Nanobody variants against an XRE family transcriptional regulator

The target was an XRE family transcriptional regulator from Eubacteriales.

Target sequence: MITIKANLLKGKRALNGLTQKNIAEMIGVSEKTYNHKEAGKIKFKVDEIILLSSVFNLNISEINKIFFNNKLPNV

Starting nanobody, numbered sequentially rather than by an antibody scheme: EVQLVESGGGLVQPGGSLTLSCAASGFTLSDFNTAWYRQAPGKKRELVAYINTNSLAQYMKSVKGRFTISRDNAKNSVYLQMNSLRAEDTAVYYCAAKSALGLFEYWGQGTLVTVSS

A model of the two together, with the target as the first chain:
């Protein structure tokens, strides 16, 4: 099972000046649910990963590192 | 000199519309994520709408469907179109620009929007 890099994700959100409540509203979940996803307790859906990557301006290397533990091939 | 300047606030009746402008000088606003915040009397400042450097817009639930954030790179500006205004939208509205890496954060001084009969 691929575990997200929770501290890196939290860092990216904080650097963009966004609260967990802000992100939860953007992706259509409760703040509690987002808290669990950011902590790695609940998986992100693919559409959520795509949205967060855009919101945080992540490049493909950062996406691989944060959400896929560098396991995507050839990145 | 680096500045963000909000304009377009004023008094409007419920159901009315206003357009707020946020003009940047001294830096290129298209390199920044830009957001509108508002602060009503006695309340904490809250996010209203957000637009990233690729013009992806996101809205808080309280304004979704009524407000539209947009970017005009040629004018180095971001706008907030506010439709169907309600009394609870009364607040000082602030424009903020934050670099994607978090190294720079700029705020305007705010523009007052009053929605009242």
């Amino acid at each position: 099972m691929i575990t997200i890099k929770a501290n890196l994700l939290k860092g990216k959100r904080a650097l963009n000046g966004l609260t967990q409540k802000n992100i939860a509203e953007m992706i259509g979940v409760s703040e509690k649910t987002y808290n669990h996803k950011e902590a790695g307790k609940i998986k992100f859906k693919v559409d959520e990963i795509i949205l967060l990557s855009s919101v945080f301006n992540l490049n493909i290397s950062e996406i691989n590192k944060i959400f896929f533990n560098n396991k995507l091939p050839n990145v | 000199e680096v500045q963000l300047v909000e304009s377009g606030g004023g008094l409007v009746q419920p159901g009315g519309s206003l357009t707020l402008s946020c003009a940047a000088s001294g830096f290129t606003l298209s390199d920044f994520n830009t957001a509108w915040y508002r602060q009503a009397p006695g309340k904490k400042r809250e996010l209203v709408a957000y637009i990233n450097t690729n013009s992806l817009a996101q809205y808080m639930k309280s304004v979704k469907g009524r407000f539209t954030i947009s970017r005009d790179n040629a004018k180095n500006s971001v706008y907030l179109q506010m439709n169907s205004l309600r009394a609870e939208d009364t607040a000082v509205y602030y424009c903020a620009a934050k670099s994607a890496l978090g190294l720079f954060e700029y705020w305007g001084q705010g523009t007052l929007v009053t929605v009242s009969s």

All structures and binding outcomes here were computed, not measured.

Were the binder to take on N33M, the predicted result would be a loss of binding. In the starting design, which served as the first baseline, N33 in CDR1 hydrogen-bonded to target N16 and N57. Methionine has no amide to make those bonds, a plausible cause, although the variant could not be placed reliably on the target.

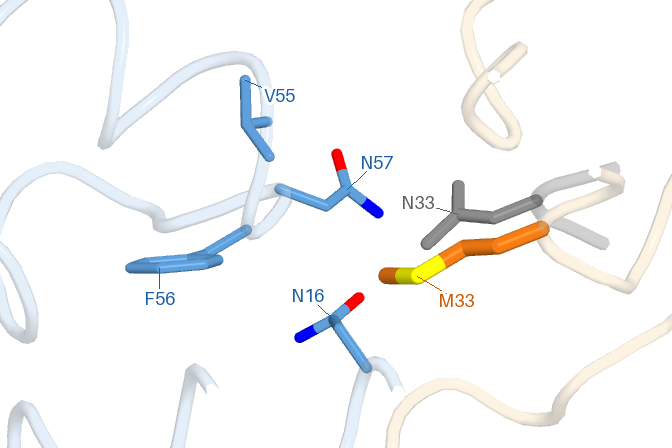
N33M, with the old side chain in gray, the new one in orange, and target N16, V55, F56 and N57 in blue. Each close-up shows one of several predicted models, with close polar atoms joined by dashes; some don't hold up in repeat predictions, and the text doesn't count them.

Relative to the baseline, S99L with L101F seemed to disfavor complex formation in the prediction. In CDR3, S99 had made no consistent contact and L101 had only grazed target L15. The more hydrophobic loop gave no dependable model of the complex, so contacts could not explain the loss.

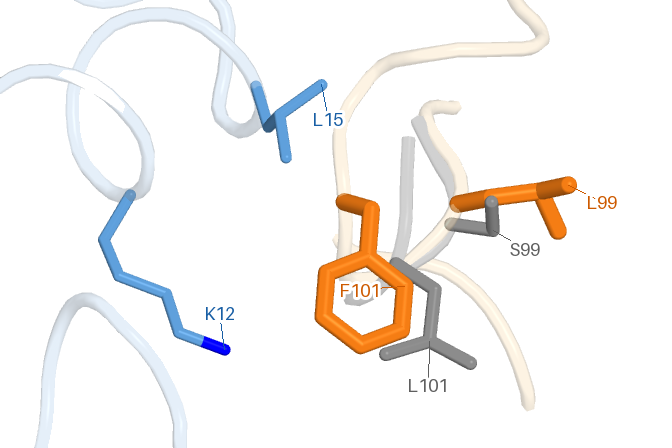
S99L and L101F with target K12 and L15.

There was reason to expect that K98R made binding much stronger. The CDR3 lysine had only brushed target N16 and G17, whereas arginine packed against both. Its broad, flat guanidinium group probably covered this patch better than lysine's small amine, at the same charge. K98R entered the baseline.

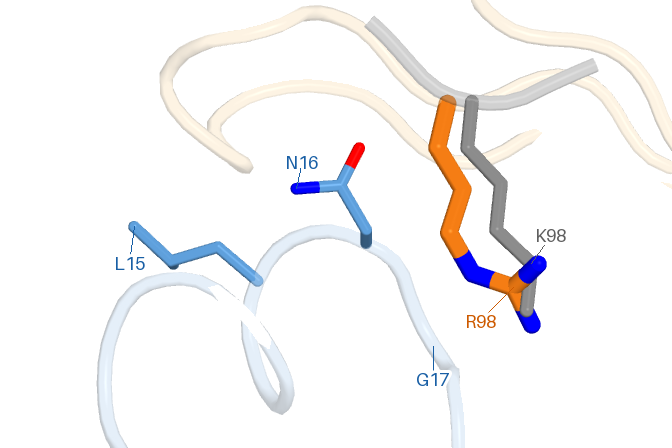
K98R with target L15, N16 and G17.

N33R, in CDR1, was predicted to disfavor binding. Arginine kept a hydrogen bond to target N16 and packed against it, but gave up the bond to target N57. Binder N52 gained packing on target N57, while binder R98 lost its packing on target N16. The long side chain apparently could not bridge the two asparagines.

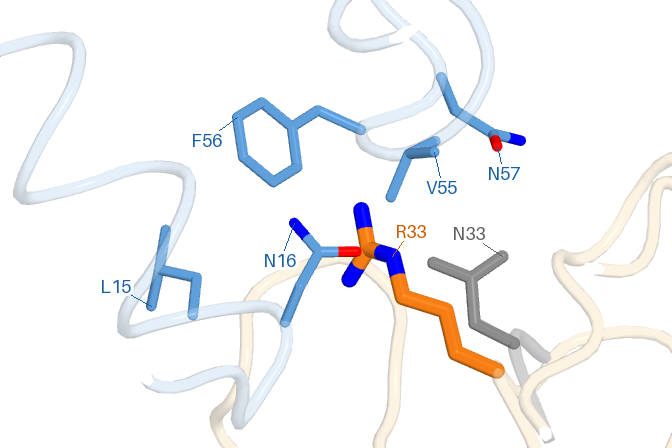
N33R with target L15, N16, V55, F56 and N57.

Predicted binding after L101M was tentatively unchanged. Methionine, like leucine, barely reached target L15, so exchanging one hydrophobic side chain for another seemed to add nothing. The baseline kept leucine.

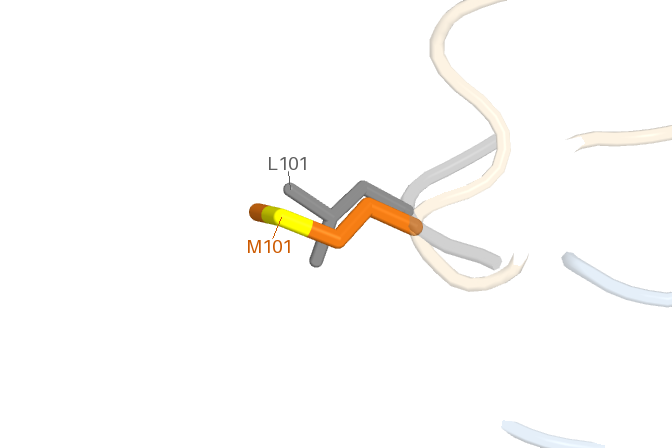
L101M, with no target residue close enough to be drawn.

For the variant with L56W and Q58W, the computed result was a loss relative to the baseline. In CDR2, W56 added target L51 to leucine's contacts with S54 and V55, and W58 lay against target E25 and M26 where glutamine had met M26 and L51. However, binder framework residue M60 lost its packing on target N22, E25 and M26. The bulky rings may have gained their contacts at this neighbor's expense.

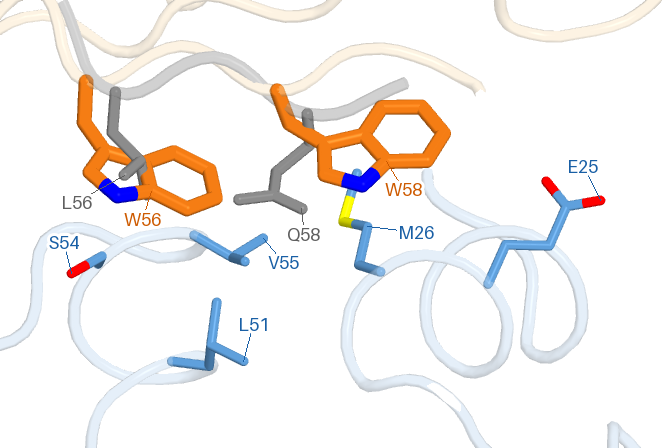
L56W and Q58W with target E25, M26, L51, S54 and V55.

Were the binder to take on N33L, a large loss of binding would be expected. Leucine is close to asparagine in size, but its side chain cannot hydrogen-bond to target N16 or N57, and no reliable bound arrangement emerged. Together with the methionine and arginine variants, this suggested that the position needed both a short reach and a polar tip.

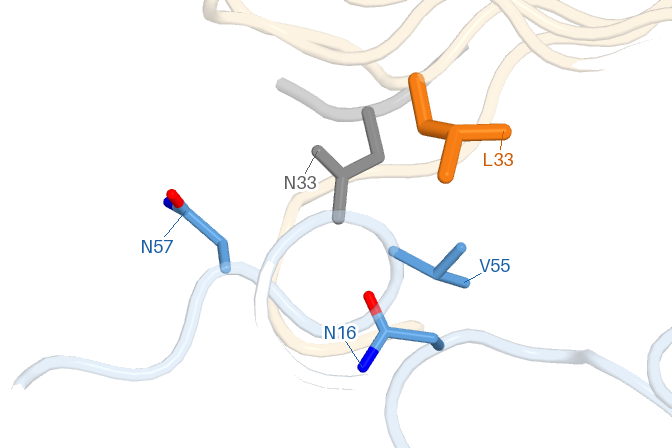
N33L with target N16, V55 and N57.

Relative to the baseline, N52W with L101E seemed to strongly disfavor the modelled complex. In CDR2, N52 had hydrogen-bonded to the backbone of target S54. Tryptophan instead bonded to target N16 and the V55 backbone, and packed against M26 and V55. Binder N33 lost its bond to target N57, and binder Y50 traded its bonds to target N16 and the V55 backbone for one to the N16 backbone. Binder E101, like leucine, only skimmed target L15. The rearranged network was a likely cause, but neither mutation was tested alone.

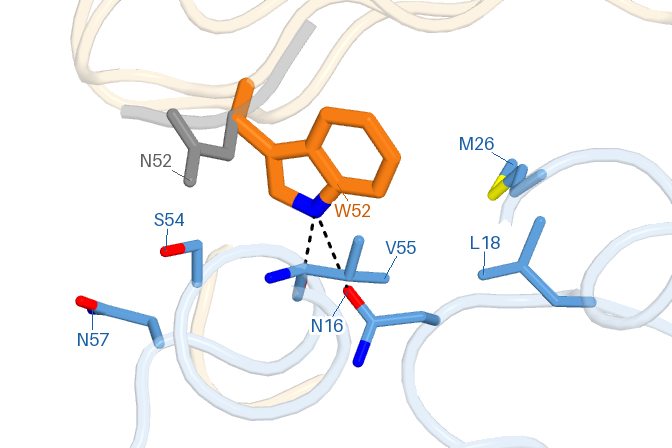
N52W with target N16, L18, M26, S54, V55 and N57.

There was reason to expect that L101R made binding stronger. In place of leucine's marginal contact with target L15, arginine formed a salt bridge with target E62. It also came near the positive charge of target K12, but the attraction apparently outweighed that repulsion. L101R joined K98R in the baseline.

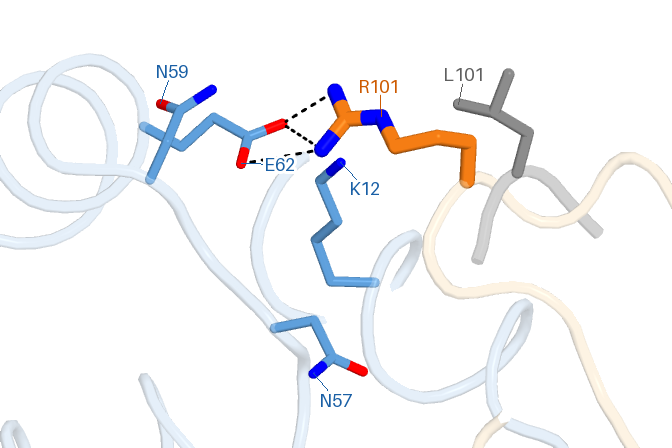
L101R with target K12, N57, N59 and E62.

N52Q, in CDR2, was predicted to disfavor binding heavily. Asparagine's bond to the target S54 backbone gave way to bonds with the S54 side chain and the V55 backbone, along with packing on both residues. These added contacts did not explain the loss, though the extra methylene may have spoiled a precise fit to the backbone.

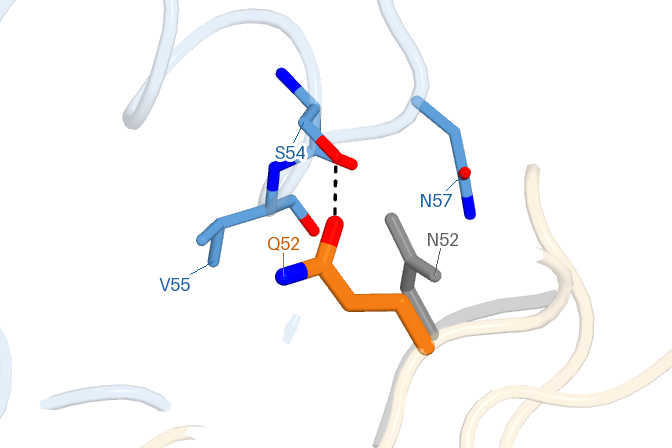
N52Q with target S54, V55 and N57.

Predicted binding after T53Y was tentatively reduced. The CDR2 threonine had hydrogen-bonded to target N57, whereas tyrosine only rested against it. Tyrosine's hydroxyl, at the far end of a ring, probably sat too far out to make the same bond.

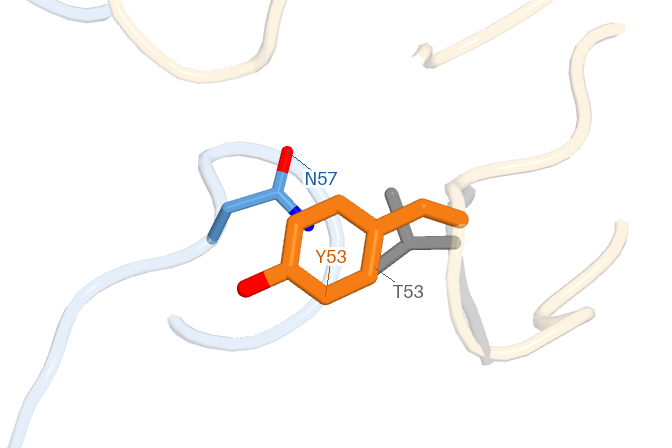
T53Y with target N57.

For the variant with N52S and R101Y, the computed result was a large loss relative to the baseline. The shorter serine lost the bond to the target S54 backbone and scarcely reached S54 or N57. Tyrosine gave up the salt bridge to target E62 for a faint contact with L15. Each mutation removed a polar interaction, and their shares of the loss could not be separated.

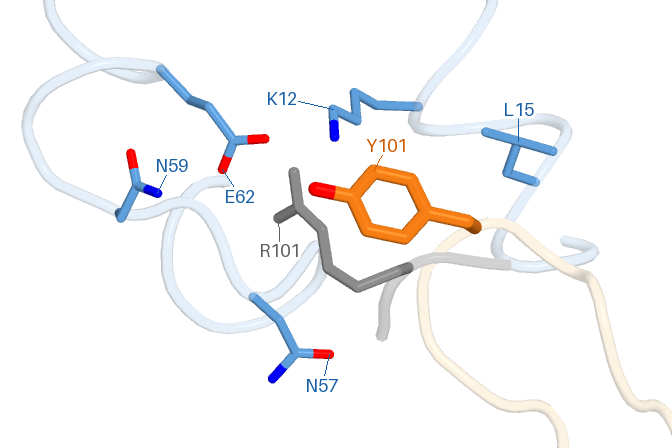
R101Y with target K12, L15, N57, N59 and E62.

Were the binder to take on T53S and R98Y, the predicted result would be an improvement in binding. Serine kept threonine's hydrogen bond to target N57, and tyrosine, flat like arginine's tip, kept the packing on target N16 and G17. Binder R101 gained a bond to the target N57 backbone and binder L103 settled against target L15, while binder Q58 lost its packing on target L51. CDR3 may have seated better, though neither mutation could be credited alone. Both were carried into the baseline.

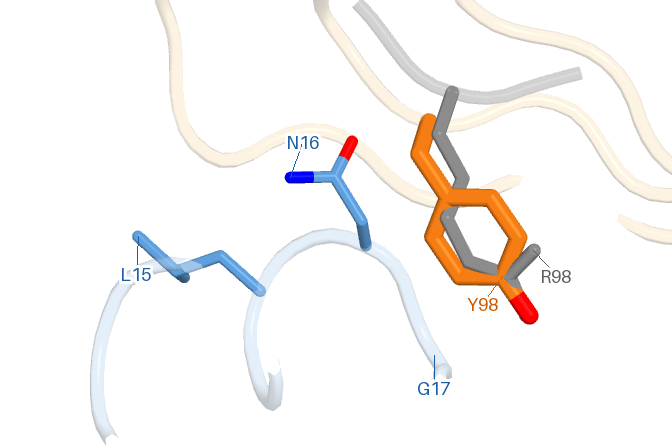
R98Y with target L15, N16 and G17.

Relative to the baseline, Y98T with L103F seemed to strongly disfavor complex formation in the prediction. Threonine lost the ring's packing on target N16 and G17 and only grazed L15. Phenylalanine made no consistent contact where leucine had lain against target L15. Binder R101 also lost its bond to the target N57 backbone and moved away from target K12. Together the mutations appeared to loosen CDR3 from the surface.

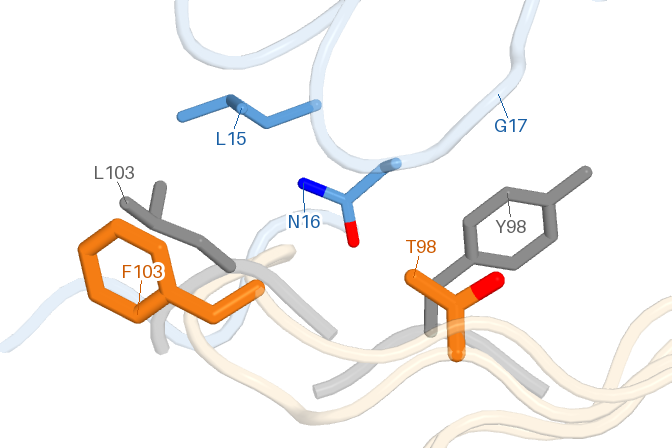
Y98T and L103F with target L15, N16 and G17.

There was reason to expect that L56F with Q58A made binding much weaker. Phenylalanine extended leucine's contact with target S54 to L51 and V55, and alanine still met target M26. Binder N54 gained a hydrogen bond and packing with target N57, but binder N33 and A100 lost their contacts with that residue, and binder R101 shifted away from target K12. As with the tryptophan pair, more local packing came with losses elsewhere, which may have mattered more.

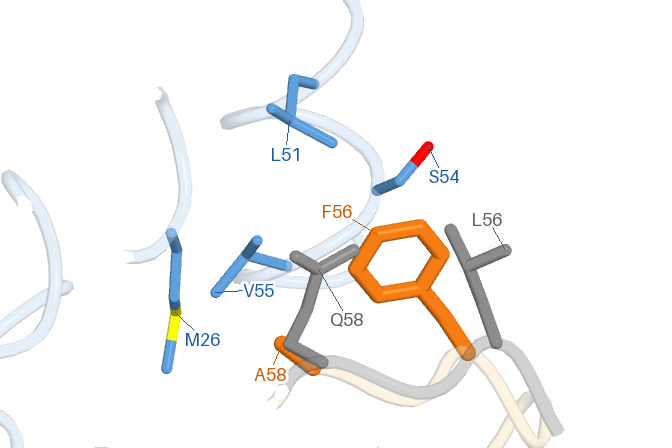
L56F and Q58A with target M26, L51, S54 and V55.

Y50L with N54S, both in CDR2, was predicted to disfavor binding sharply. Y50 had packed against target L18, M26 and V55 and hydrogen-bonded to N16 and the V55 backbone, and leucine retained only the L18 contact. Serine lost asparagine's slight touch on target N57. Binder N33 gained a bond to the target V55 backbone, while binder L103 came off target L15. Losing the tyrosine looked the likelier cause, but it was not isolated.

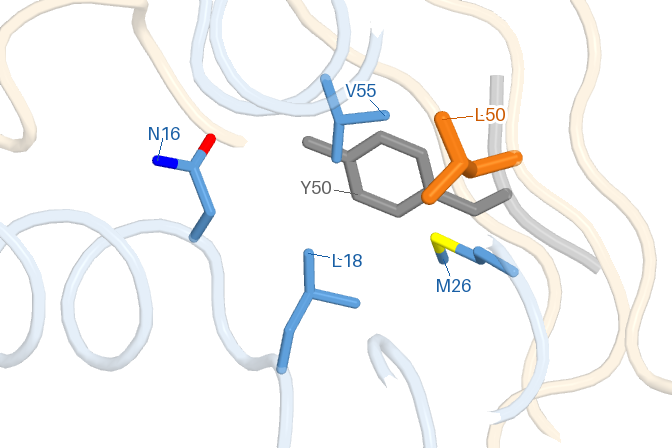
Y50L with target N16, L18, M26 and V55.

Predicted binding after N33R with Y98K was tentatively much reduced. The mutations replaced the asparagine bridging target N16 and N57 and the ring covering target N16 and G17. The variant had no trustworthy placement from which to read new contacts, but the result agreed with the earlier showings of arginine at binder position 33 and lysine at 98.

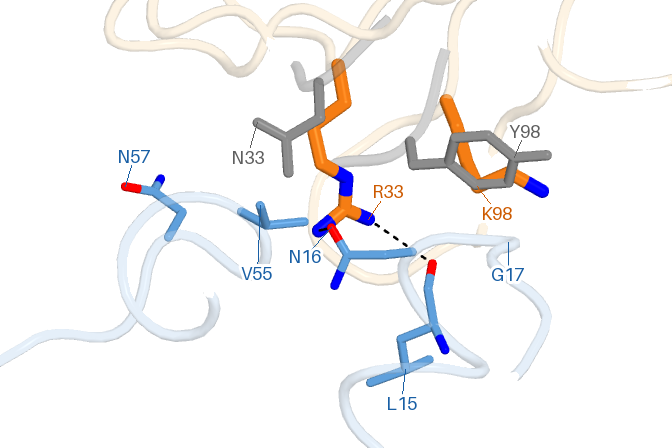
N33R and Y98K with target L15, N16, G17, V55 and N57.

The best design overall carried T53S, K98Y and L101R relative to the start. Its interface was modelled with confidence, and it was predicted to bind far better than the starting nanobody.

Final sequence: EVQLVESGGGLVQPGGSLTLSCAASGFTLSDFNTAWYRQAPGKKRELVAYINSNSLAQYMKSVKGRFTISRDNAKNSVYLQMNSLRAEDTAVYYCAAYSARGLFEYWGQGTLVTVSS

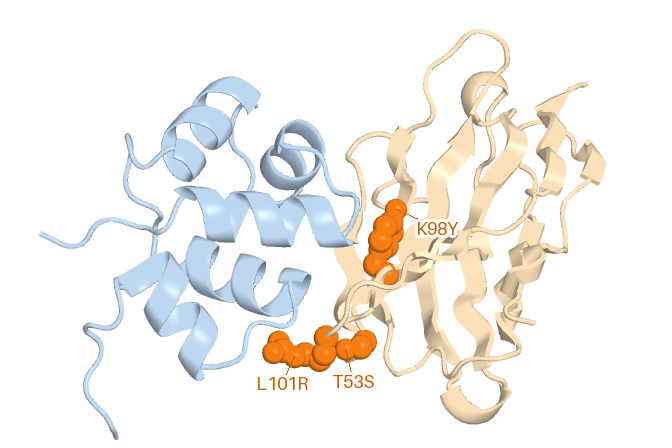
The final complex, with the target in pale blue, the binder in pale orange, and the side chains that differ from the start as orange spheres.

Against this target, the predictions favored short polar side chains around target N16, S54 and N57. Binder N33 bridged the two asparagines, binder N52 held the target S54 backbone, and a small hydroxyl side chain at binder position 53 reached target N57. Beside them, binder Y50 combined hydrogen bonding with a ring against the hydrophobic target residues L18, M26 and V55, and binder M60 covered target N22, E25 and M26. In CDR3, the predictions favored a broad, flat side chain at 98 (tyrosine or arginine) over target N16 and G17, arginine at 101 to pair with target E62, and leucine retained at 103 against target L15.

The predictions went against hydrophobic or long residues at binder position 33, even a slightly longer amide at 52, and a ring at 53. Variants that removed binder Y50, shrank position 98 or put an aromatic residue at 56 also fared poorly, although each carried a second mutation. Extra contact generally brought no predicted benefit when it displaced existing hydrogen bonds or a neighbor's packing.